The target is a DUF664 domain-containing protein from Chloroflexota.

Target sequence: MSSFKDAVKSGMNEYLVDLKTKLEGLTEAEIYWHATLGSNSIAWLVWHMARVEDGWINSTIAGGESVWDSGNWAERTGVTHENGDFGETDDEAPSLPVVDVGVVIDYYDAVRAAAFEVIDDMTDEDLSQSFTRGNRSVTWSWILGHVLVEEAQHLGQVGFIRGMIRGLNG

Starting binder sequence: MSNYEEMIEFLSEVIENYPAYMSLESLEEFFSAIEFAKEKKENGEEIDEESFSIMRKPFEDFVDEIEESLQ

Modelled complex:
Amino acid sequence: MSSFKDAVKSGMNEYLVDLKTKLEGLTEAEIYWHATLGSNSIAWLVWHMARVEDGWINSTIAGGESVWDSGNWAERTGVTHENGDFGETDDEAPSLPVVDVGVVIDYYDAVRAAAFEVIDDMTDEDLSQSFTRGNRSVTWSWILGHVLVEEAQHLGQVGFIRGMIRGLNG
Amino acid sequence: MSNYEEMIEFLSEVIENYPAYMSLESLEEFFSAIEFAKEKKENGEEIDEESFSIMRKPFEDFVDEIEESLQ
Repeated sequence: MSSFKDAVKSGMNEYLVDLKTKLEGLTEAEIYWHATLGSNSIAWLVWHMARVEDGWINSTIAGGESVWDSGNWAERTGVTHENGDFGETDDEAPSLPVVDVGVVIDYYDAVRAAAFEVIDDMTDEDLSQSFTRGNRSVTWSWILGHVLVEEAQHLGQVGFIRGMIRGLNG
Repeated sequence: MSNYEEMIEFLSEVIENYPAYMSLESLEEFFSAIEFAKEKKENGEEIDEESFSIMRKPFEDFVDEIEESLQ
């Protein structure tokens, strides 16, 4: 058990630390900027990474309220719940209200703390449990792998946007 | 405009409603005006004609930018 859970937690820690590093020195304008009409801002990507982790681990696996709900983060961020889809929205990437990105990072930190407690409590048998929604069934181990992949992809998108603005070394 | 808080709210609403239409330069002007307003509010200063004009200019520039792009 410990090796698999250790690897998952190590990856999760790596991309959150790297995300915070990539946000250093960015202005609010850079964080809210959209490269094209149909693209996502860094602000949205950071929020989305946290919401994906929260929904899959803290709600789906743990079976209770997400940190978003239990911490009343909708009110604290001002984000309306019209964007409850953790996957791709069809035609519009909603912009977040203008809020200090530090508030979004506080949410992410709370999500991560709860997620690590959920992972720590898992047994080998838990990892083989299935979750079914509609005609789709996935294991808890798949969910953990999916969260790693999705958040790492979005971190890559943050890095790409930063590179567009600041260049390779900026 | 009656005070700096109202100007902060106005500028923020434009960013929230039209962010995908804003260039990085336009966003920089908006956030700079928001910071200007926050600093003035924190210092207890009252809004006057000059400060109002400074804070309105980013919106005027944004409108001009959009109108030019439609030609």

All structures and effects on binding described here come from computation, not from experimental measurement.

## Mutant 1: L27Y

Leu27, in the binder's second helix, packs against target Ala29 and Trp33. With tyrosine in its place, predicted binding is weaker than for the parent, the best design so far and here the starting sequence. No reliable binding mode emerges, perhaps because the larger, rigid ring fits poorly beside Trp33.

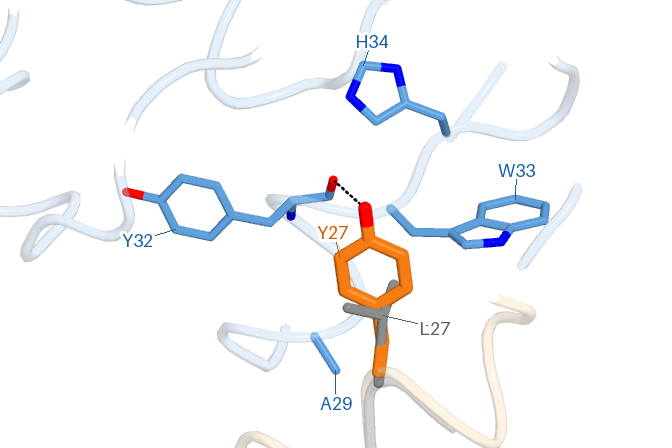
L27Y near target Ala29, Tyr32, Trp33 and His34, with the old side chain gray, the new one orange and target residues blue. In every panel, a dashed line is a polar contact in that particular model; the text counts only contacts that most of the models share.

## Mutant 2: L27R

The same leucine, resting on target Ala29 and Trp33, becomes arginine. This mutation is predicted to be deleterious, and the binder's placement is uncertain. A long, charged side chain is probably a poor partner for these nonpolar groups.

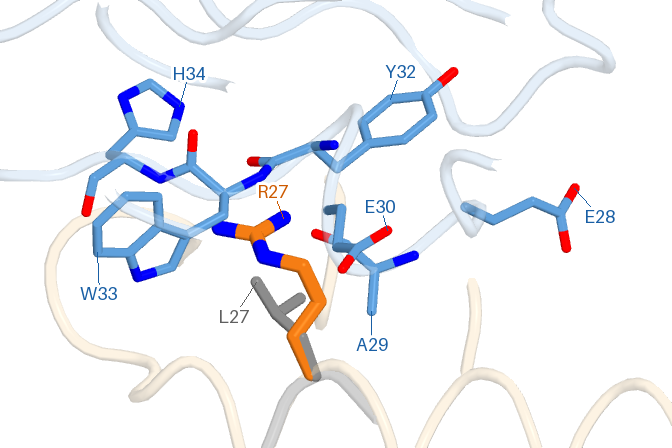
L27R overlaid on the parent's pose, near target Ala29, Tyr32 and Trp33.

## Mutant 3: F31M

Binder Phe31, one helical turn along, touches target Glu28, Ala29, Tyr32 and Val98. The methionine mutant ranks worse and yields no dependable complex. Methionine is hydrophobic too, so the ring's broad, flat shape may matter.

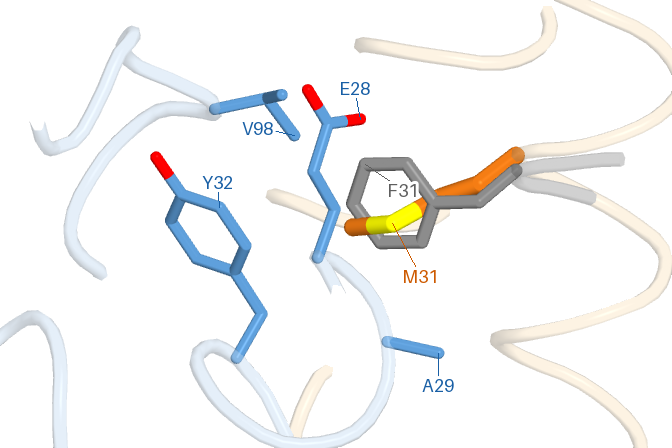
F31M with target Glu28, Ala29, Tyr32 and Val98.

## Mutant 4: L24Y

Tyrosine replaces binder Leu24, which lies in the second helix against target Ala29, Glu30 and Trp33. Predicted binding is weaker. The new contacts cannot be assigned with confidence, but an aromatic ring may be too bulky here.

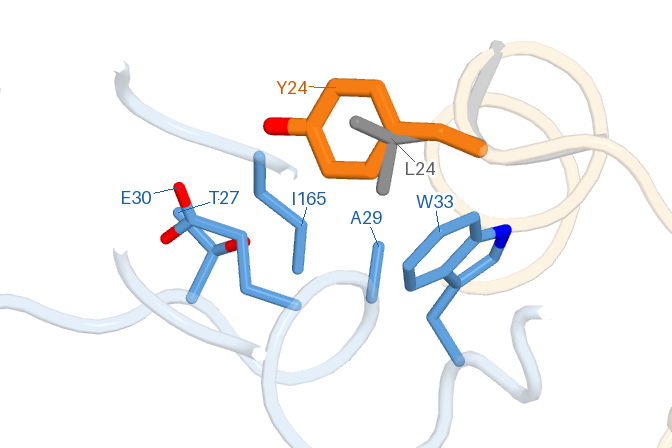
L24Y with target Ala29, Glu30, Trp33 and Ile165.

## Mutant 5: A20P

Ala20, in the binder's first helix, meets target His34 and Leu37. Proline here is predicted to be neutral, and the parent is retained. Pro20 packs on Leu37 but no longer on His34, suggesting that another compact residue can serve without both contacts.

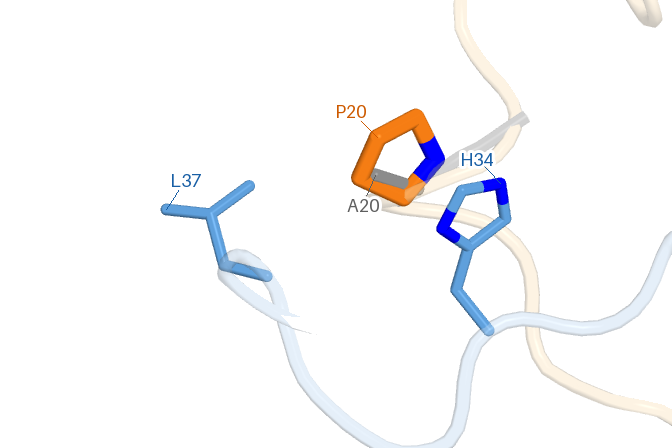
A20P beside target His34 and Leu37.

## Mutant 6: A20L

Leucine now replaces the same alanine next to target His34 and Leu37. The mutant ranks worse, with no well-defined pose. Since proline is tolerated, the likely limit is room for a side chain that projects farther.

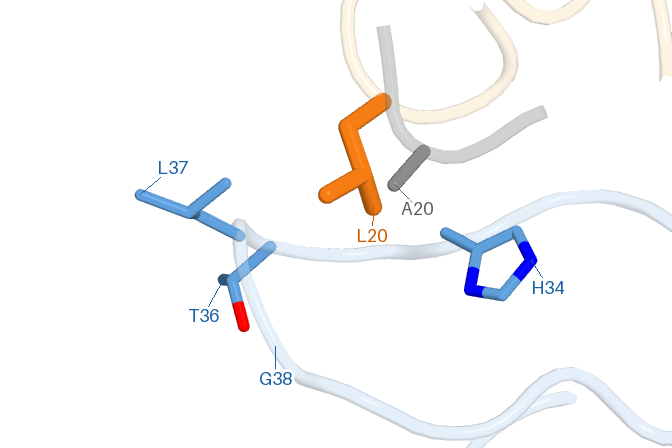
A20L with target His34, Thr36, Leu37 and Gly38.

## Mutant 7: E28V

The binder's own Glu28, in the second helix, packs against target Ala29. Changing it to valine is predicted to be deleterious and leaves the docking uncertain. Valine branches close to the backbone and favors helices less than glutamate, which could outweigh any hydrophobic gain.

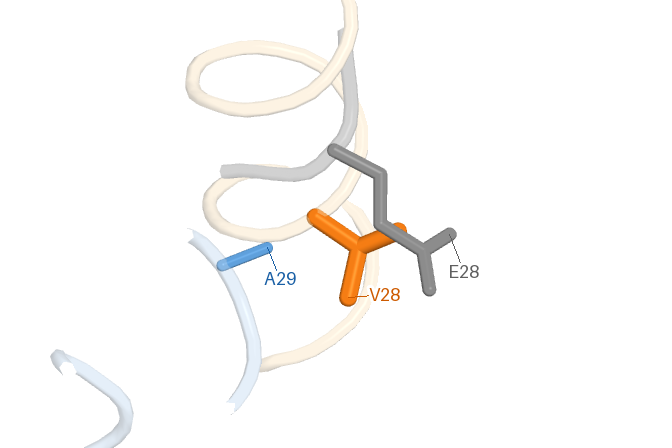
E28V beside target Ala29.

## Mutant 8: E16S

Glu16, in the binder's first helix, packs on target Pro97 and Val98 and hydrogen-bonds to the Val98 backbone. With serine, predicted binding is stronger, and this mutant becomes the parent. Ser16 keeps the Pro97 contact and the hydrogen bond but gives up packing on Val98. A short, uncharged residue may make that bond at a lower cost in lost flexibility and displaced water.

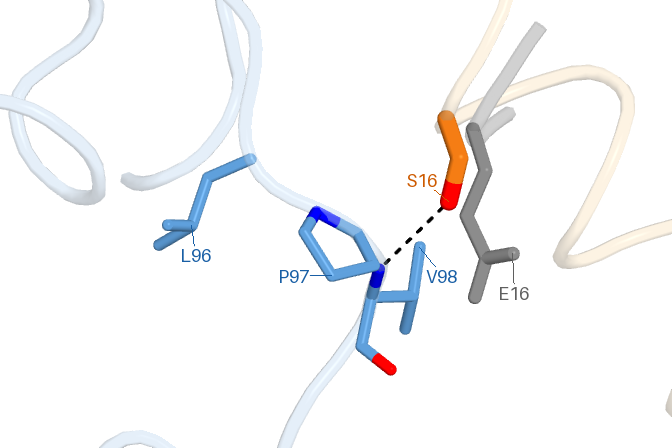
E16S with target Leu96, Pro97 and Val98.

## Mutant 9: L27A

In the new parent, binder Leu27 is trimmed to alanine where it meets target Ala29 and Trp33. Predicted binding is much weaker, and no trustworthy pose is found. A methyl group presumably leaves a gap. Together with the tyrosine and arginine mutants, this points to a need for a medium-sized hydrophobic residue.

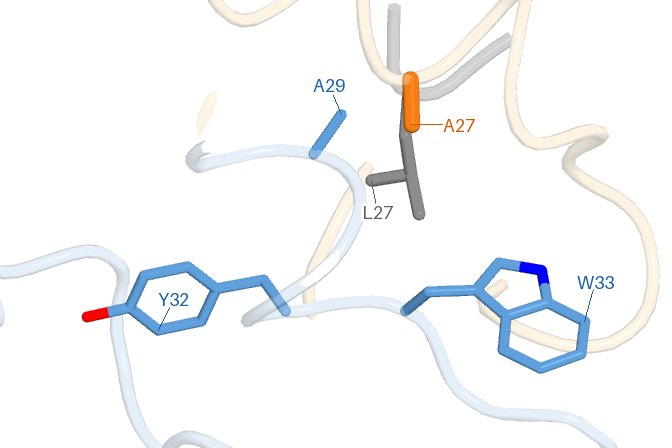
L27A near target Ala29, Tyr32 and Trp33.

## Mutant 10: F31Q

Glutamine replaces binder Phe31, the ring contacting target Glu28, Ala29, Tyr32 and Val98. The mutant ranks far worse and cannot be placed reliably. Like methionine, glutamine lacks the aromatic face, and its polar amide probably suits this patch poorly as well.

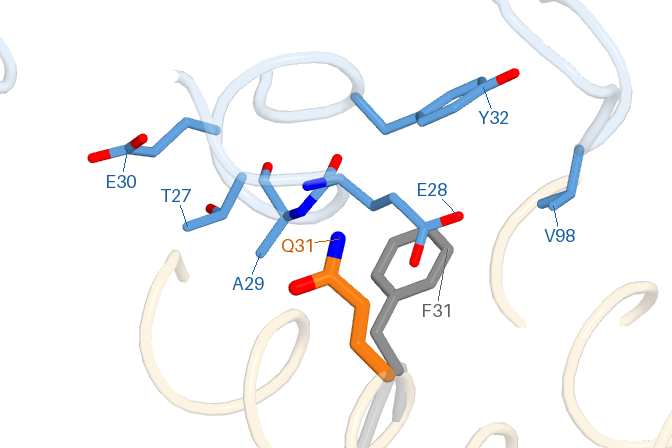
F31Q superimposed on the parent's pose, near target Glu28, Ala29, Tyr32 and Val98.

## Mutant 11: S12H

Binder Ser12 touches target Val98 from the first helix. Histidine leaves predicted binding essentially unchanged and is not carried forward. His12 also packs on Val98, so the position appears to have spare room but little to gain from filling it.

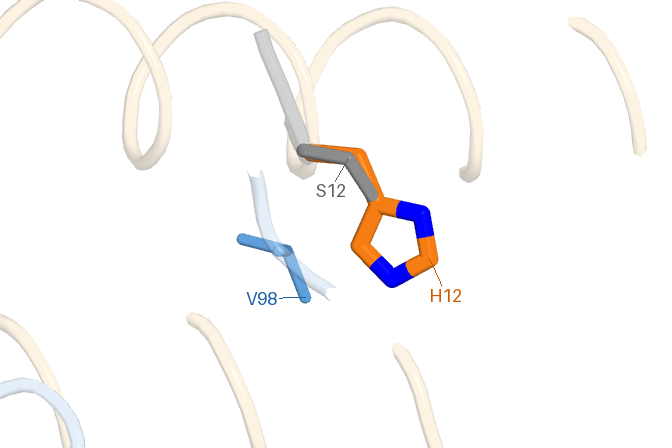
S12H beside target Val98.

## Mutant 12: S23M

Ser23, in the loop after the binder's first helix, only grazes target Trp33. Methionine here is predicted to be strongly deleterious, and the binding mode becomes uncertain. So slight a contact does not explain the loss. Serine often caps the start of a helix, and it may help position the one that follows.

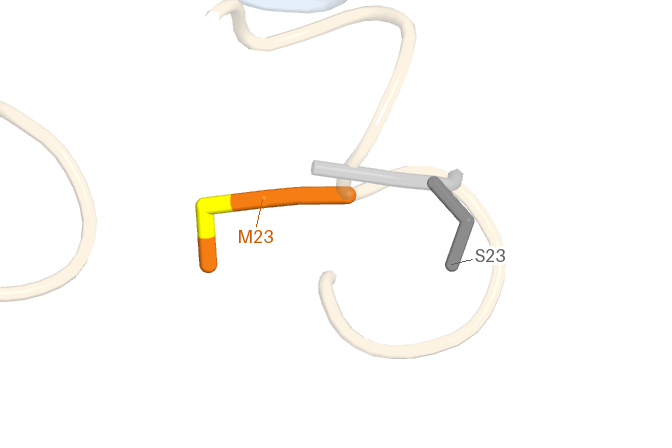
S23M overlaid on the parent's pose, with no target residue close enough to be drawn.

## Mutant 13: E9D

Glu9, in the binder's first helix, has no consistent contact with the target. Shortening it to aspartate is predicted to be neutral, so the parent stands. Asp9 keeps the charge and likewise stays clear of the target.

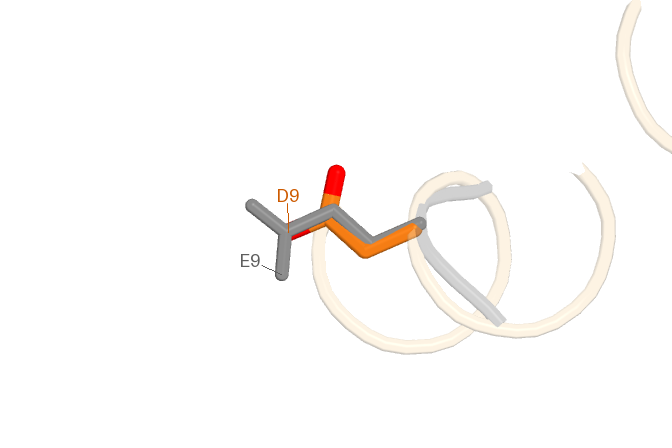
E9D, with no target residue near enough to show.

## Mutant 14: P19A

In the parent, Pro19 of the binder's first helix packs against target His34. Its replacement by alanine is predicted to be beneficial and is carried forward. Ala19 only brushes target Tyr32 and His34, so added packing is an unlikely cause. Restoring a backbone NH and removing proline's constraint may let the helix settle better.

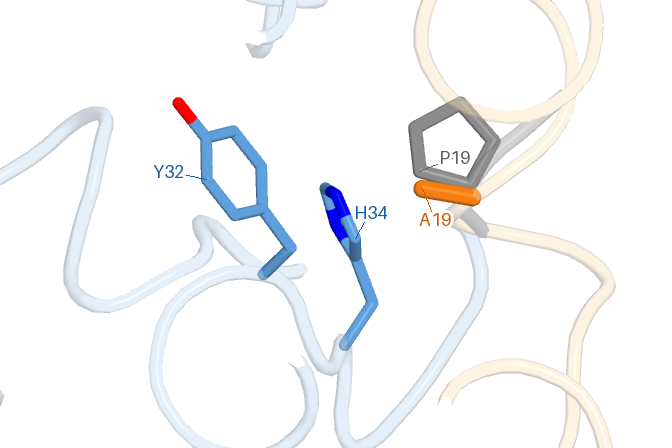
P19A with target Tyr32 and His34.

## Mutant 15: E13S

Serine replaces binder Glu13, a first-helix residue without a stable target contact. The mutant ranks about level with the parent and is not kept. Ser13 finds no steady partner either, consistent with a position outside the interface.

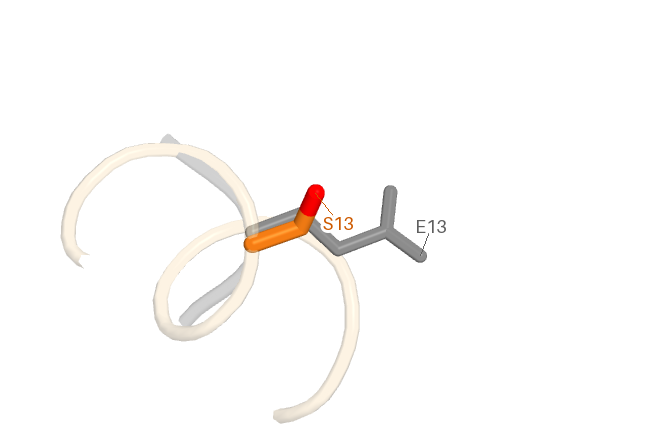
E13S, with no target residue within drawing range.

## Mutant 16: N17K

Asn17, also in the binder's first helix, makes no lasting contact with the target. Predicted binding is stronger with lysine, making this the new parent. Lys17 lightly touches target Ser95, while binder Ser16 loses its hydrogen bond to the Val98 backbone. These contacts do not account for the gain. Lysine's greater helix propensity, or its positive charge near an acidic target, may contribute.

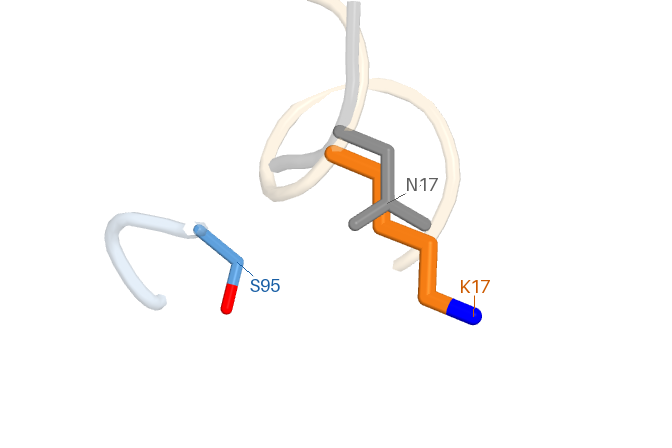
N17K beside target Ser95.

## Mutant 17: Y21R

Tyr21, at the end of the binder's first helix, packs on target Leu37. The arginine mutant ranks better and is adopted. Arg21 preserves the Leu37 contact and adds a salt bridge to target Glu92, while binder Ser16 trades a hydrogen bond to the Leu96 backbone for its earlier one to Val98. Arginine probably suits this site because its aliphatic stem can pack while its charged tip reaches the carboxylate.

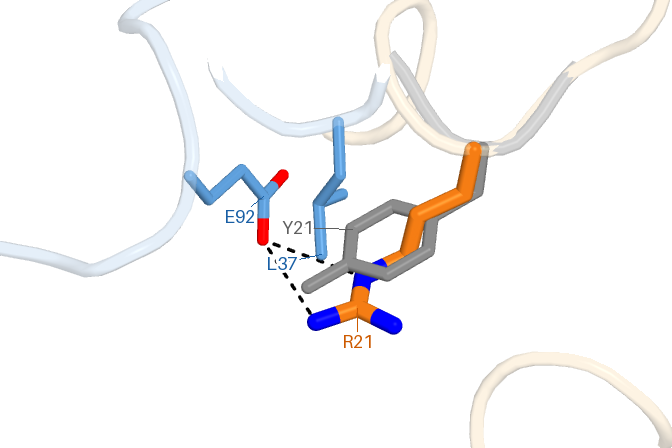
Y21R with target Leu37 and Glu92.

## The resulting design

The best design combines E16S, N17K, P19A and Y21R, all in the first helix. It ranks far better than the starting binder, and its interface is predicted with confidence.

Final binder sequence: MSNYEEMIEFLSEVISKYAARMSLESLEEFFSAIEFAKEKKENGEEIDEESFSIMRKPFEDFVDEIEESLQ

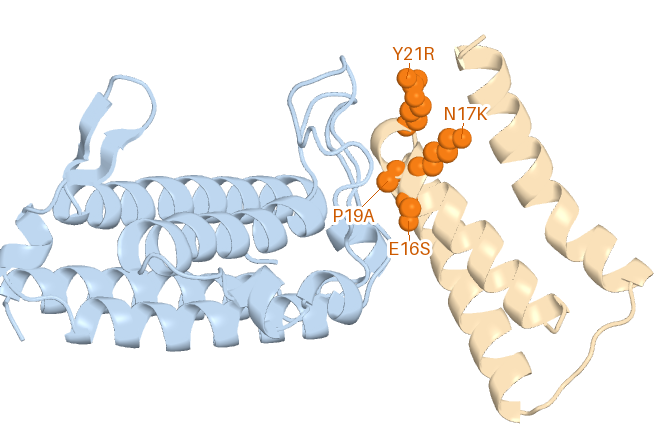
The whole final complex, with the target pale blue, the binder pale orange and side chains that differ from the start shown as orange spheres.

## What the target wants

The predictions favor a hydrophobic core on the binder's second helix: leucines at 24 and 27 against target Ala29 and Trp33, and phenylalanine at 31 against Tyr32, Val98 and their neighbors. Every replacement tried at these positions weakens predicted binding, whether bulkier, smaller, more flexible or polar.

Along the first helix, they favor a small hydrogen-bonding residue at 16 facing the target's Val98 backbone, a compact residue at 20 against Leu37, and arginine at 21 to reach both Leu37 and Glu92. Lysine at 17 and alanine at 19 are also preferred, for less certain reasons. Binder positions 9, 12 and 13 tolerate the changes tried. Binder Ile15 packs on target Tyr32 and Val98, and binder Glu35 lies near the like-charged target Glu28, but neither is tested.

Beyond changes to the core, the predictions argue against leucine at binder position 20, methionine in place of the loop serine at 23, and valine in place of the glutamate at 28.